Our target is a DUF3892 domain-containing protein from a Nitrosopumilales archaeon. Its sequence is: MTNLLITCKQESEGRITHVEVQDAGMQPISQVIAWIDSGHSFYALENYERAIVHKKQHPESKRWFLTTNPDDTNENNLDFLPTCK

We start from this 63-residue helical minibinder: MSFEEKMNLLLSISRAVGKRASKAGSEEKERLRKIAIVLVQMMSDVEEEHRAEERAKSGAANQ

Here is the predicted structure of the unmutated complex.
Amino acid sequence: MTNLLITCKQESEGRITHVEVQDAGMQPISQVIAWIDSGHSFYALENYERAIVHKKQHPESKRWFLTTNPDDTNENNLDFLPTCK
Amino acid sequence: MSFEEKMNLLLSISRAVGKRASKAGSEEKERLRKIAIVLVQMMSDVEEEHRAEERAKSGAANQ
């Protein structure tokens, strides 16, 4: 799968828990991370441009999250995504 | 067109789409979002084409 596009997010308690992957359906972020670990590339639209989605570990909680800016520790980096219906 | 030229063209179109979207109403924004998705797919196709060309060159150089 060379064209894995994240289109929207689903949140619970202020945290992204799931994303919709085009042509693969709603996925927990843990599944997306597993696919990144296996060598798949993920993209999102940020301001109508392609952005590469990376995994990152929060320095305090050690929780893994998704971000388009791996140099930034802000867990809210994907707030530009629309909420899934 | 070269790989670099194709990617630069697609990037310039993507930026133009974003600039137009900043001025657009909600219905036009949604149409422009769909266009942006196609541009992402086209960039992926161009990148795969380039990787195939690079493999072919590496194979030839090894002979």
């Amino acid at each position: 799968m060379t064209n894995l596009l994240i289109t929207c997010k689903q949140e619970s308690e202020g945290r992204i828990t799931h994303v919709e992957v085009q042509d693969a359906g709603m996925q927990p972020i843990s599944q997306v991370i597993a696919w990144i670990d296996s060598g798949h590339s993920f993209y999102a639209l940020e301001n109508y441009e392609r952005a590469i989605v990376h995994k990152k570990q929060h320095p305090e909680s050690k929780r893994w999250f998704l971000t388009t800016n791996p140099d930034d520790t802000n867990e809210n980096n994907l707030d530009f995504l629309p909420t899934c219906k | 067109m070269s790989f670099e030229e194709k990617m630069n063209l697609l990037l310039s179109i993507s930026r133009a789409v974003g600039k137009r979207a900043s001025k657009a109403g909600s219905e036009e924004k949604e149409r422009l979002r769909k266009i942006a998705i196609v541009l992402v797919q086209m960039m992926s196709d161009v990148e795969e084409e380039h990787r195939a060309e690079e493999r072919a060159k590496s194979g030839a150089a090894n002979q």

Every structure and outcome here comes from computation, and none from experiment.

The binder lays its second helix across the target's strands. Its Ala36 rests on target Leu45 and Tyr48, Ile37 on Leu5, Ser44 on Asn3, and Val40 and Met43 on Arg50, which also forms a salt bridge with binder Glu47. Binder Arg33 hydrogen-bonds to the backbone of target Thr7, and binder Gln41 to target Gln22. From the first helix, Ala21 meets the target's loop residue Tyr48, and Ser14 hydrogen-bonds to that tyrosine's backbone.

Each trial mutates the template, our best binder so far, and is compared with it.

## Trial 1: position 11

We begin with p.Leu11Phe, in the first helix, where the leucine has no steady contact with the target. Predicted affinity rises, and the variant becomes the template. The phenylalanine only grazes target Arg50, but binder Val40 gains packing on target Leu5 and Leu45, and binder Glu47 a hydrogen bond to target Asn3. The benefit may be indirect, through how the helices settle.

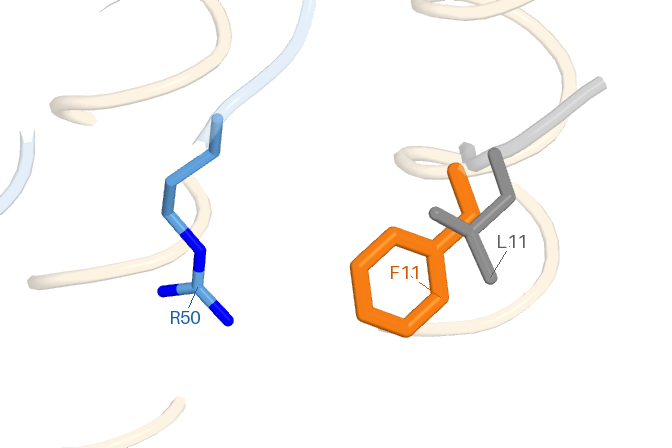
Here is p.Leu11Phe near target Arg50, with the old side chain gray, the new one orange and target residues blue. These views use one predicted model apiece and draw its polar contacts as dashes; the text goes by what most predictions agree on, which may be fewer bonds.

## Trial 2: position 29

Next comes p.Lys29Glu, reversing the charge of a second-helix residue that brushes target Tyr48. Predicted affinity falls sharply, and no reliable binding pose emerges. So faint an original contact does not explain the loss.

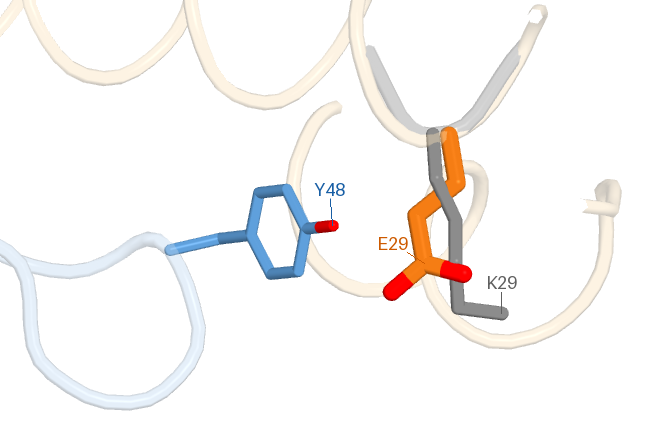
The p.Lys29Glu variant is laid onto the template's pose beside target Tyr48.

## Trial 3: position 47

With p.Glu47Lys we replace the glutamate that pairs with target Arg50 and hydrogen-bonds to Asn3. The variant is a far poorer predicted binder. It sits differently, with the lysine skimming target Asp37, Ser38 and Gly39. Most likely, an attraction to Arg50 has turned into repulsion.

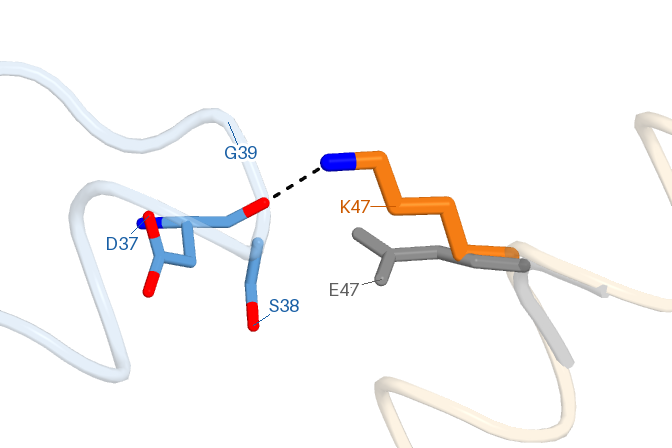
The binders before and after p.Glu47Lys are superposed near target Asp37, Ser38 and Gly39.

## Trial 4: position 7

Back in the first helix, p.Met7Pro changes a methionine that lightly touches target Arg50. Predicted affinity decreases steeply, leaving no dependable pose. Proline cannot donate the backbone hydrogen bond a helix needs, so the damage is probably to the binder's own structure.

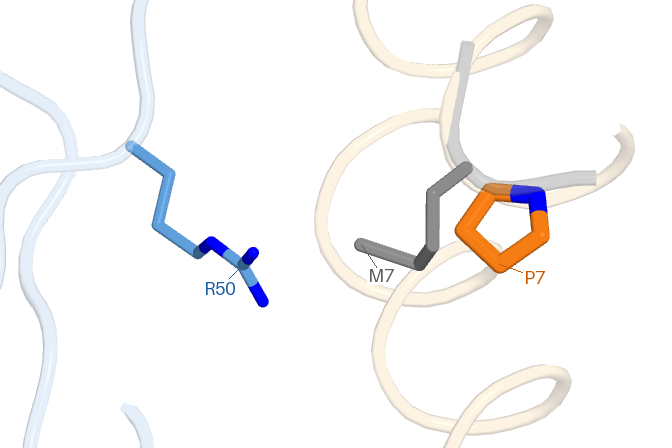
We see p.Met7Pro alongside target Arg50.

## Trial 5: position 21

The mutation p.Ala21Asp alters the small first-helix side chain lying against target Tyr48. We get a much poorer predicted binder, whose placement is uncertain. Aspartate adds both bulk and charge, and this close contact with an aromatic ring may accept neither.

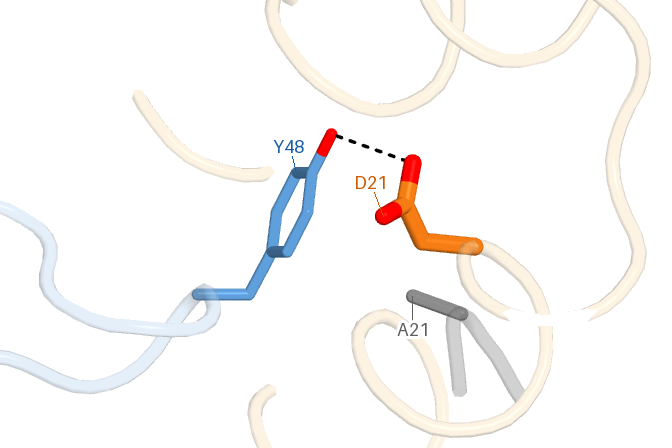
This view shows p.Ala21Asp at target Tyr48.

## Trial 6: position 40

Now take p.Val40Tyr, in the middle of the interface, where the valine nestles among target Leu5, Leu45 and Arg50. Predicted affinity falls a long way, and no convincing complex forms. A tyrosine ring is presumably too big to fit between helix and strands here.

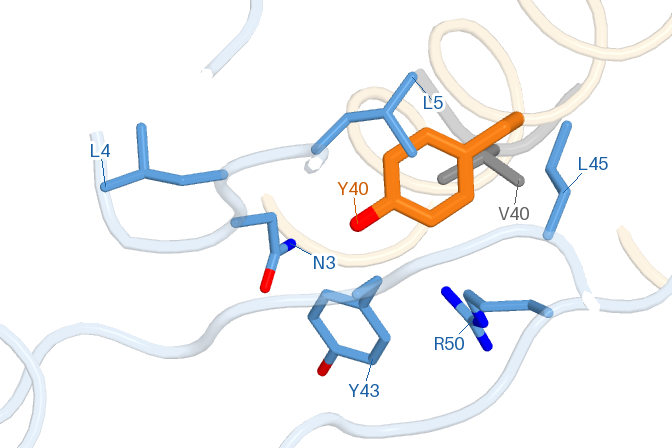
Target Asn3, Leu4, Leu5, Tyr43, Leu45 and Arg50 surround p.Val40Tyr.

## Trial 7: position 37

One helical turn away, p.Ile37Glu replaces an isoleucine resting on target Leu5 and Leu45. There is a large decrease in predicted affinity, with no trustworthy pose. Leucines offer a carboxylate nothing in exchange for the water it must shed, which plausibly accounts for it.

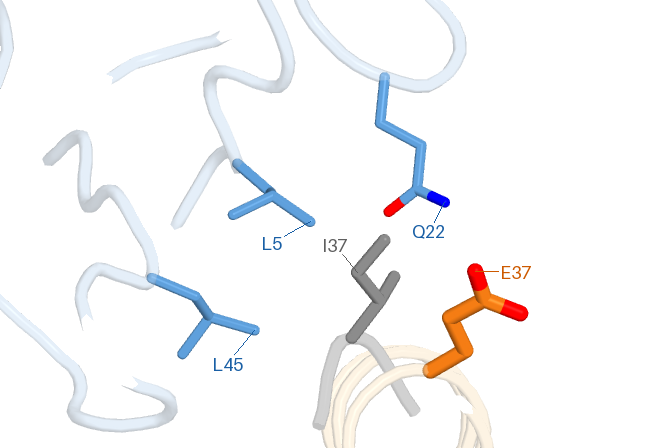
The site of p.Ile37Glu appears with target Leu5, Gln22 and Leu45.

## Trial 8: position 40

In p.Val40Ala we again change the valine that contacts target Leu5, Leu45 and Arg50. This is a better predicted binder, and we carry it forward. The alanine lies against target Tyr43 and Arg50, and binder Ser44 gains hydrogen bonds to Asn3 and Arg50. Meanwhile, binder Arg33 lets go of target Thr7 and Pro82, and Glu47 loses its bond to Asn3. A smaller side chain seems to let the helix seat itself more favorably, despite those losses.

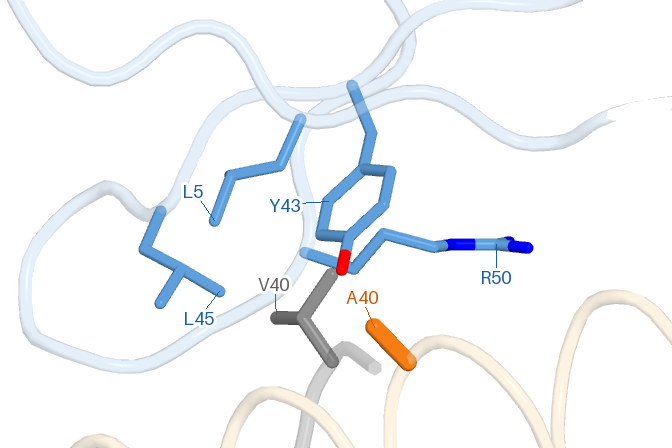
Here p.Val40Ala faces target Leu5, Tyr43, Leu45 and Arg50.

## Trial 9: position 47

On this template, p.Glu47Phe swaps the salt-bridge partner of target Arg50 for an aromatic residue. Predicted affinity falls drastically, and the binder finds no settled position. Rings can stack on arginine, but together with the lysine result, this suggests that negative charge is what counts here.

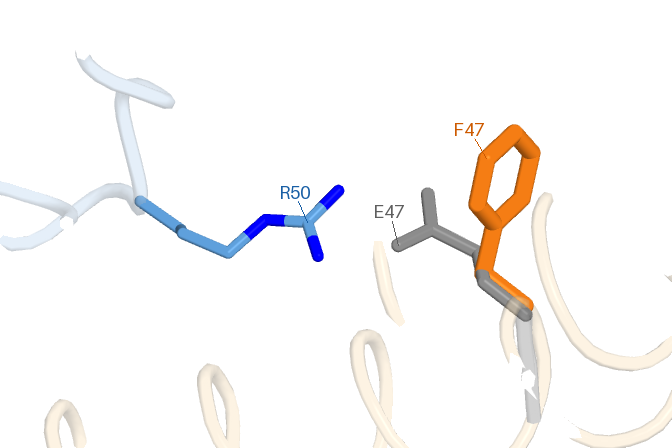
The p.Glu47Phe variant is overlaid on the template's pose at target Arg50.

## Trial 10: position 40

We turn to p.Ala40Ile, at the alanine that meets target Tyr43 and Arg50. Predicted affinity decreases. The isoleucine contacts target Leu5, Leu45 and Arg50, as valine did, and hydrogen bonds return from binder Gln41 to target Gln22 and from Glu47 to Asn3. However, binder Ile37 loses target Leu5, and Ser44 its bond to Arg50. With alanine ahead of valine and isoleucine, and tyrosine faring badly, space appears tight.

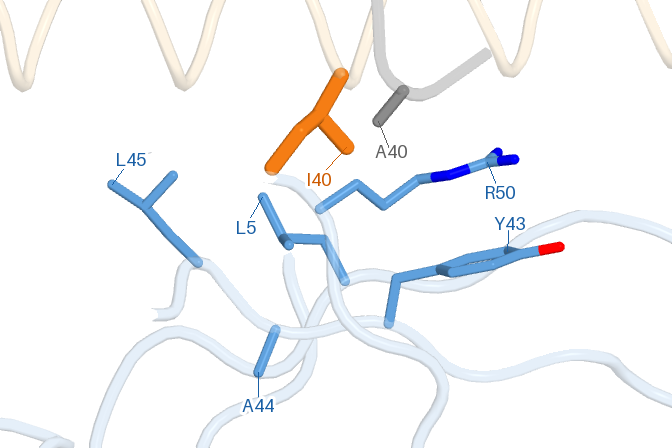
Around p.Ala40Ile are target Leu5, Tyr43, Ala44, Leu45 and Arg50.

## Trial 11: position 41

Next door, p.Gln41Thr changes a glutamine that now only brushes target Asn3. The result is a far poorer predicted binder, lacking a credible pose. The contacts give little explanation, although threonine, branched close to the backbone, generally suits helices less well than glutamine.

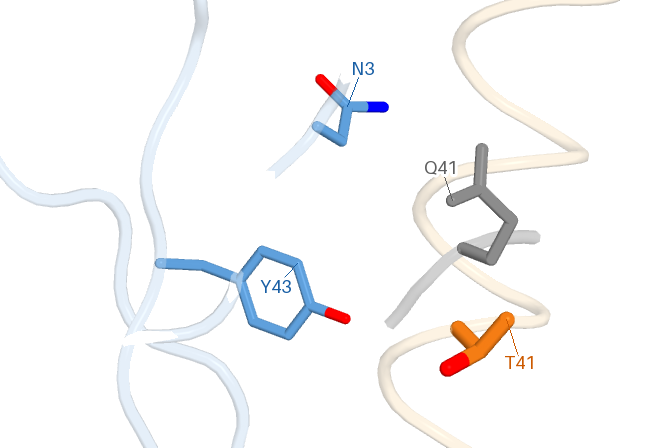
This close-up shows p.Gln41Thr with target Asn3 and Tyr43.

## Trial 12: position 43

Consider p.Met43Phe, where the methionine lies along target Arg50. Predicted affinity falls. The phenylalanine keeps that contact, and binder Lys29 gains packing on target Tyr48, but binder Ser44 loses its hydrogen bonds to Asn3 and Arg50. Perhaps the rigid ring disturbs an arrangement that flexible methionine accommodates.

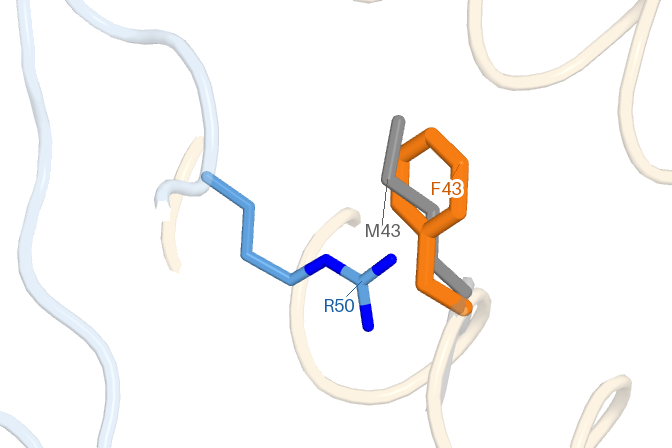
We see p.Met43Phe next to target Arg50.

## Trial 13: position 21

With p.Ala21Leu we revisit the alanine against target Tyr48. Predicted affinity decreases greatly. The binder takes another pose, in which the leucine meets target Trp35. Since both a charged and a hydrophobic replacement fare poorly, size is the likely common problem.

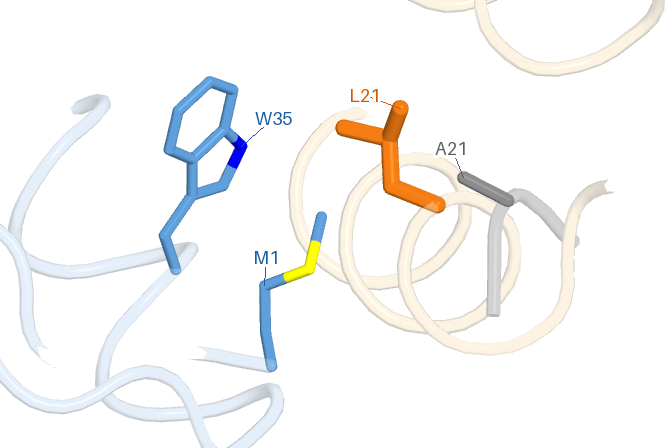
The binders before and after p.Ala21Leu are superposed beside target Met1 and Trp35.

## Trial 14: position 44

The mutation p.Ser44Phe replaces a serine that sits against target Asn3 and hydrogen-bonds to it and to Arg50. Predicted affinity increases, giving us a new template. The ring spreads over target Asn3, Tyr43, Arg50 and Ile52, and binder Val17 now reaches target Tyr48. Covering this patch apparently outweighs the serine's hydrogen bonds.

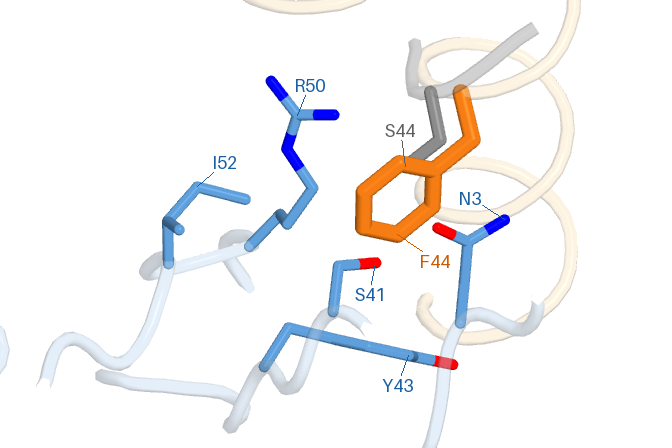
Target Asn3, Ser41, Tyr43, Arg50 and Ile52 frame p.Ser44Phe.

## Trial 15: position 44

Then p.Phe44Tyr adds a hydroxyl to the ring covering target Asn3, Tyr43, Arg50 and Ile52. Predicted affinity is essentially unchanged, so phenylalanine stays. Tyrosine trades Ile52 for target Ser41 and keeps the rest, suggesting that the shared ring does the work.

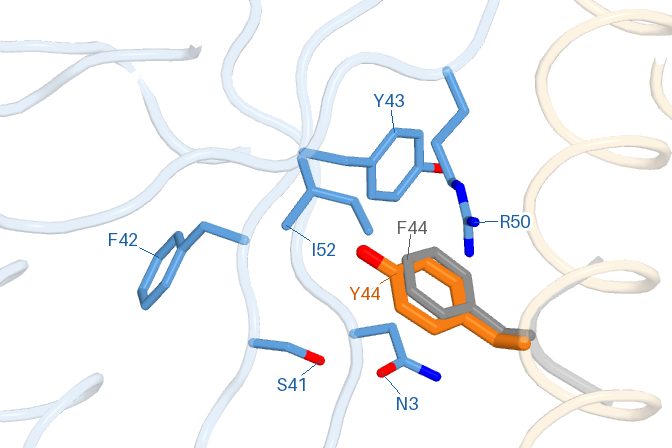
Here p.Phe44Tyr is drawn with target Asn3, Ser41, Phe42, Tyr43, Arg50 and Ile52.

## Trial 16: position 44

In p.Phe44Leu, that same ring over target Asn3, Tyr43, Arg50 and Ile52 gives way to an aliphatic side chain. This is a much poorer predicted binder. Leucine reaches only Asn3 and Tyr43, and binder Val17 and Leu32 both lose target Tyr48. Being hydrophobic seems insufficient without the breadth of a flat ring.

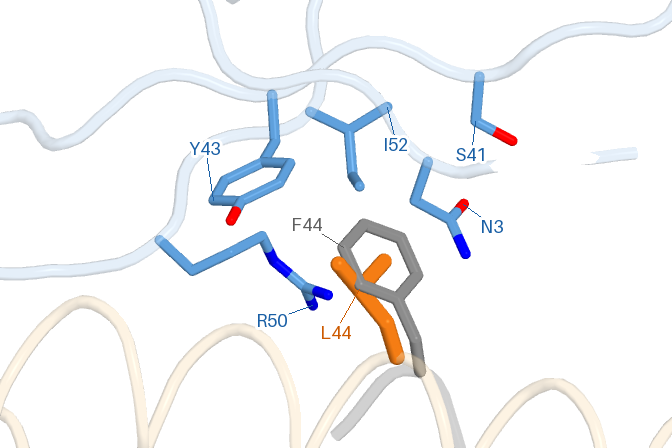
This view places p.Phe44Leu among target Asn3, Ser41, Tyr43, Arg50 and Ile52.

## Trial 17: position 15

In the first helix, p.Arg15His changes an arginine in slight contact with target Glu49. Predicted affinity holds about level, and the template stands. Histidine hydrogen-bonds to Glu49, but an exposed bond competes with water and may add little.

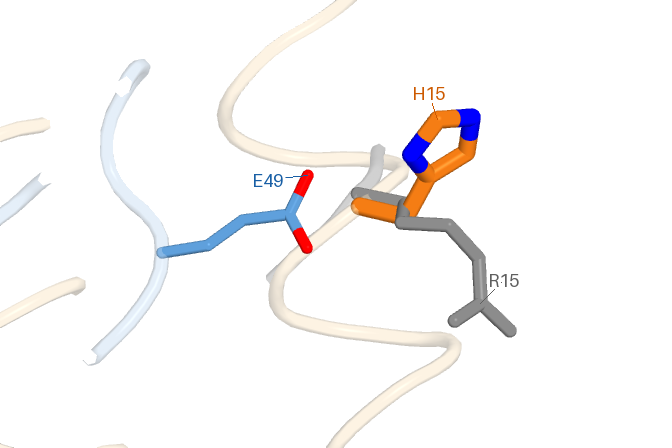
We see p.Arg15His opposite target Glu49.

## What the target wants

The best design carries p.Leu11Phe+p.Val40Ala+p.Ser44Phe. It is a far better predicted binder than the start, and its interface is modelled with confidence. Its sequence is: MSFEEKMNLLFSISRAVGKRASKAGSEEKERLRKIAIVLAQMMFDVEEEHRAEERAKSGAANQ

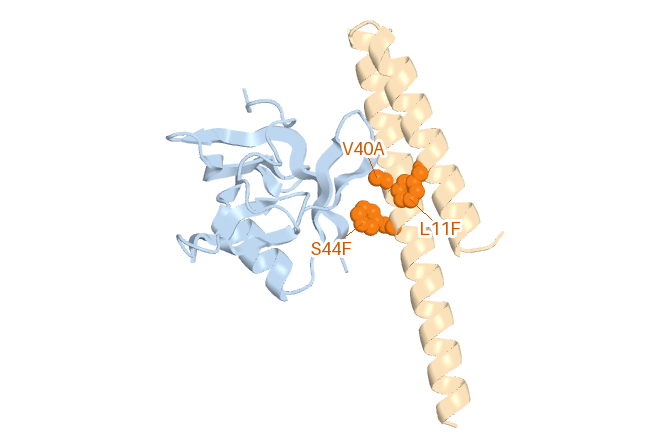
The final complex has the target in pale blue, the binder in pale orange and the changed side chains as orange spheres.

The predictions favor a second helix fitted closely to the target's strands. That means hydrophobic Ile37 on target Leu5, a small residue at binder position 40 against target Tyr43 and Arg50, and phenylalanine or tyrosine at 44 over the patch around them. Target Arg50 also takes flexible Met43 alongside it and acidic Glu47 as its partner. In the loop, target Tyr48 gathers binder Val17, Ala21, Leu32, Arg33 and Ala36, with position 21 best kept small. Phenylalanine at binder position 11 helps, probably indirectly.

The predictions disfavor bulk at binder positions 21 and 40, a negative charge at 37, phenylalanine at 43, leucine at 44, loss of the acid at 47, and proline in the first helix. They also favor keeping binder Lys29 and Gln41: a residue that scarcely touches the target is not necessarily free to change.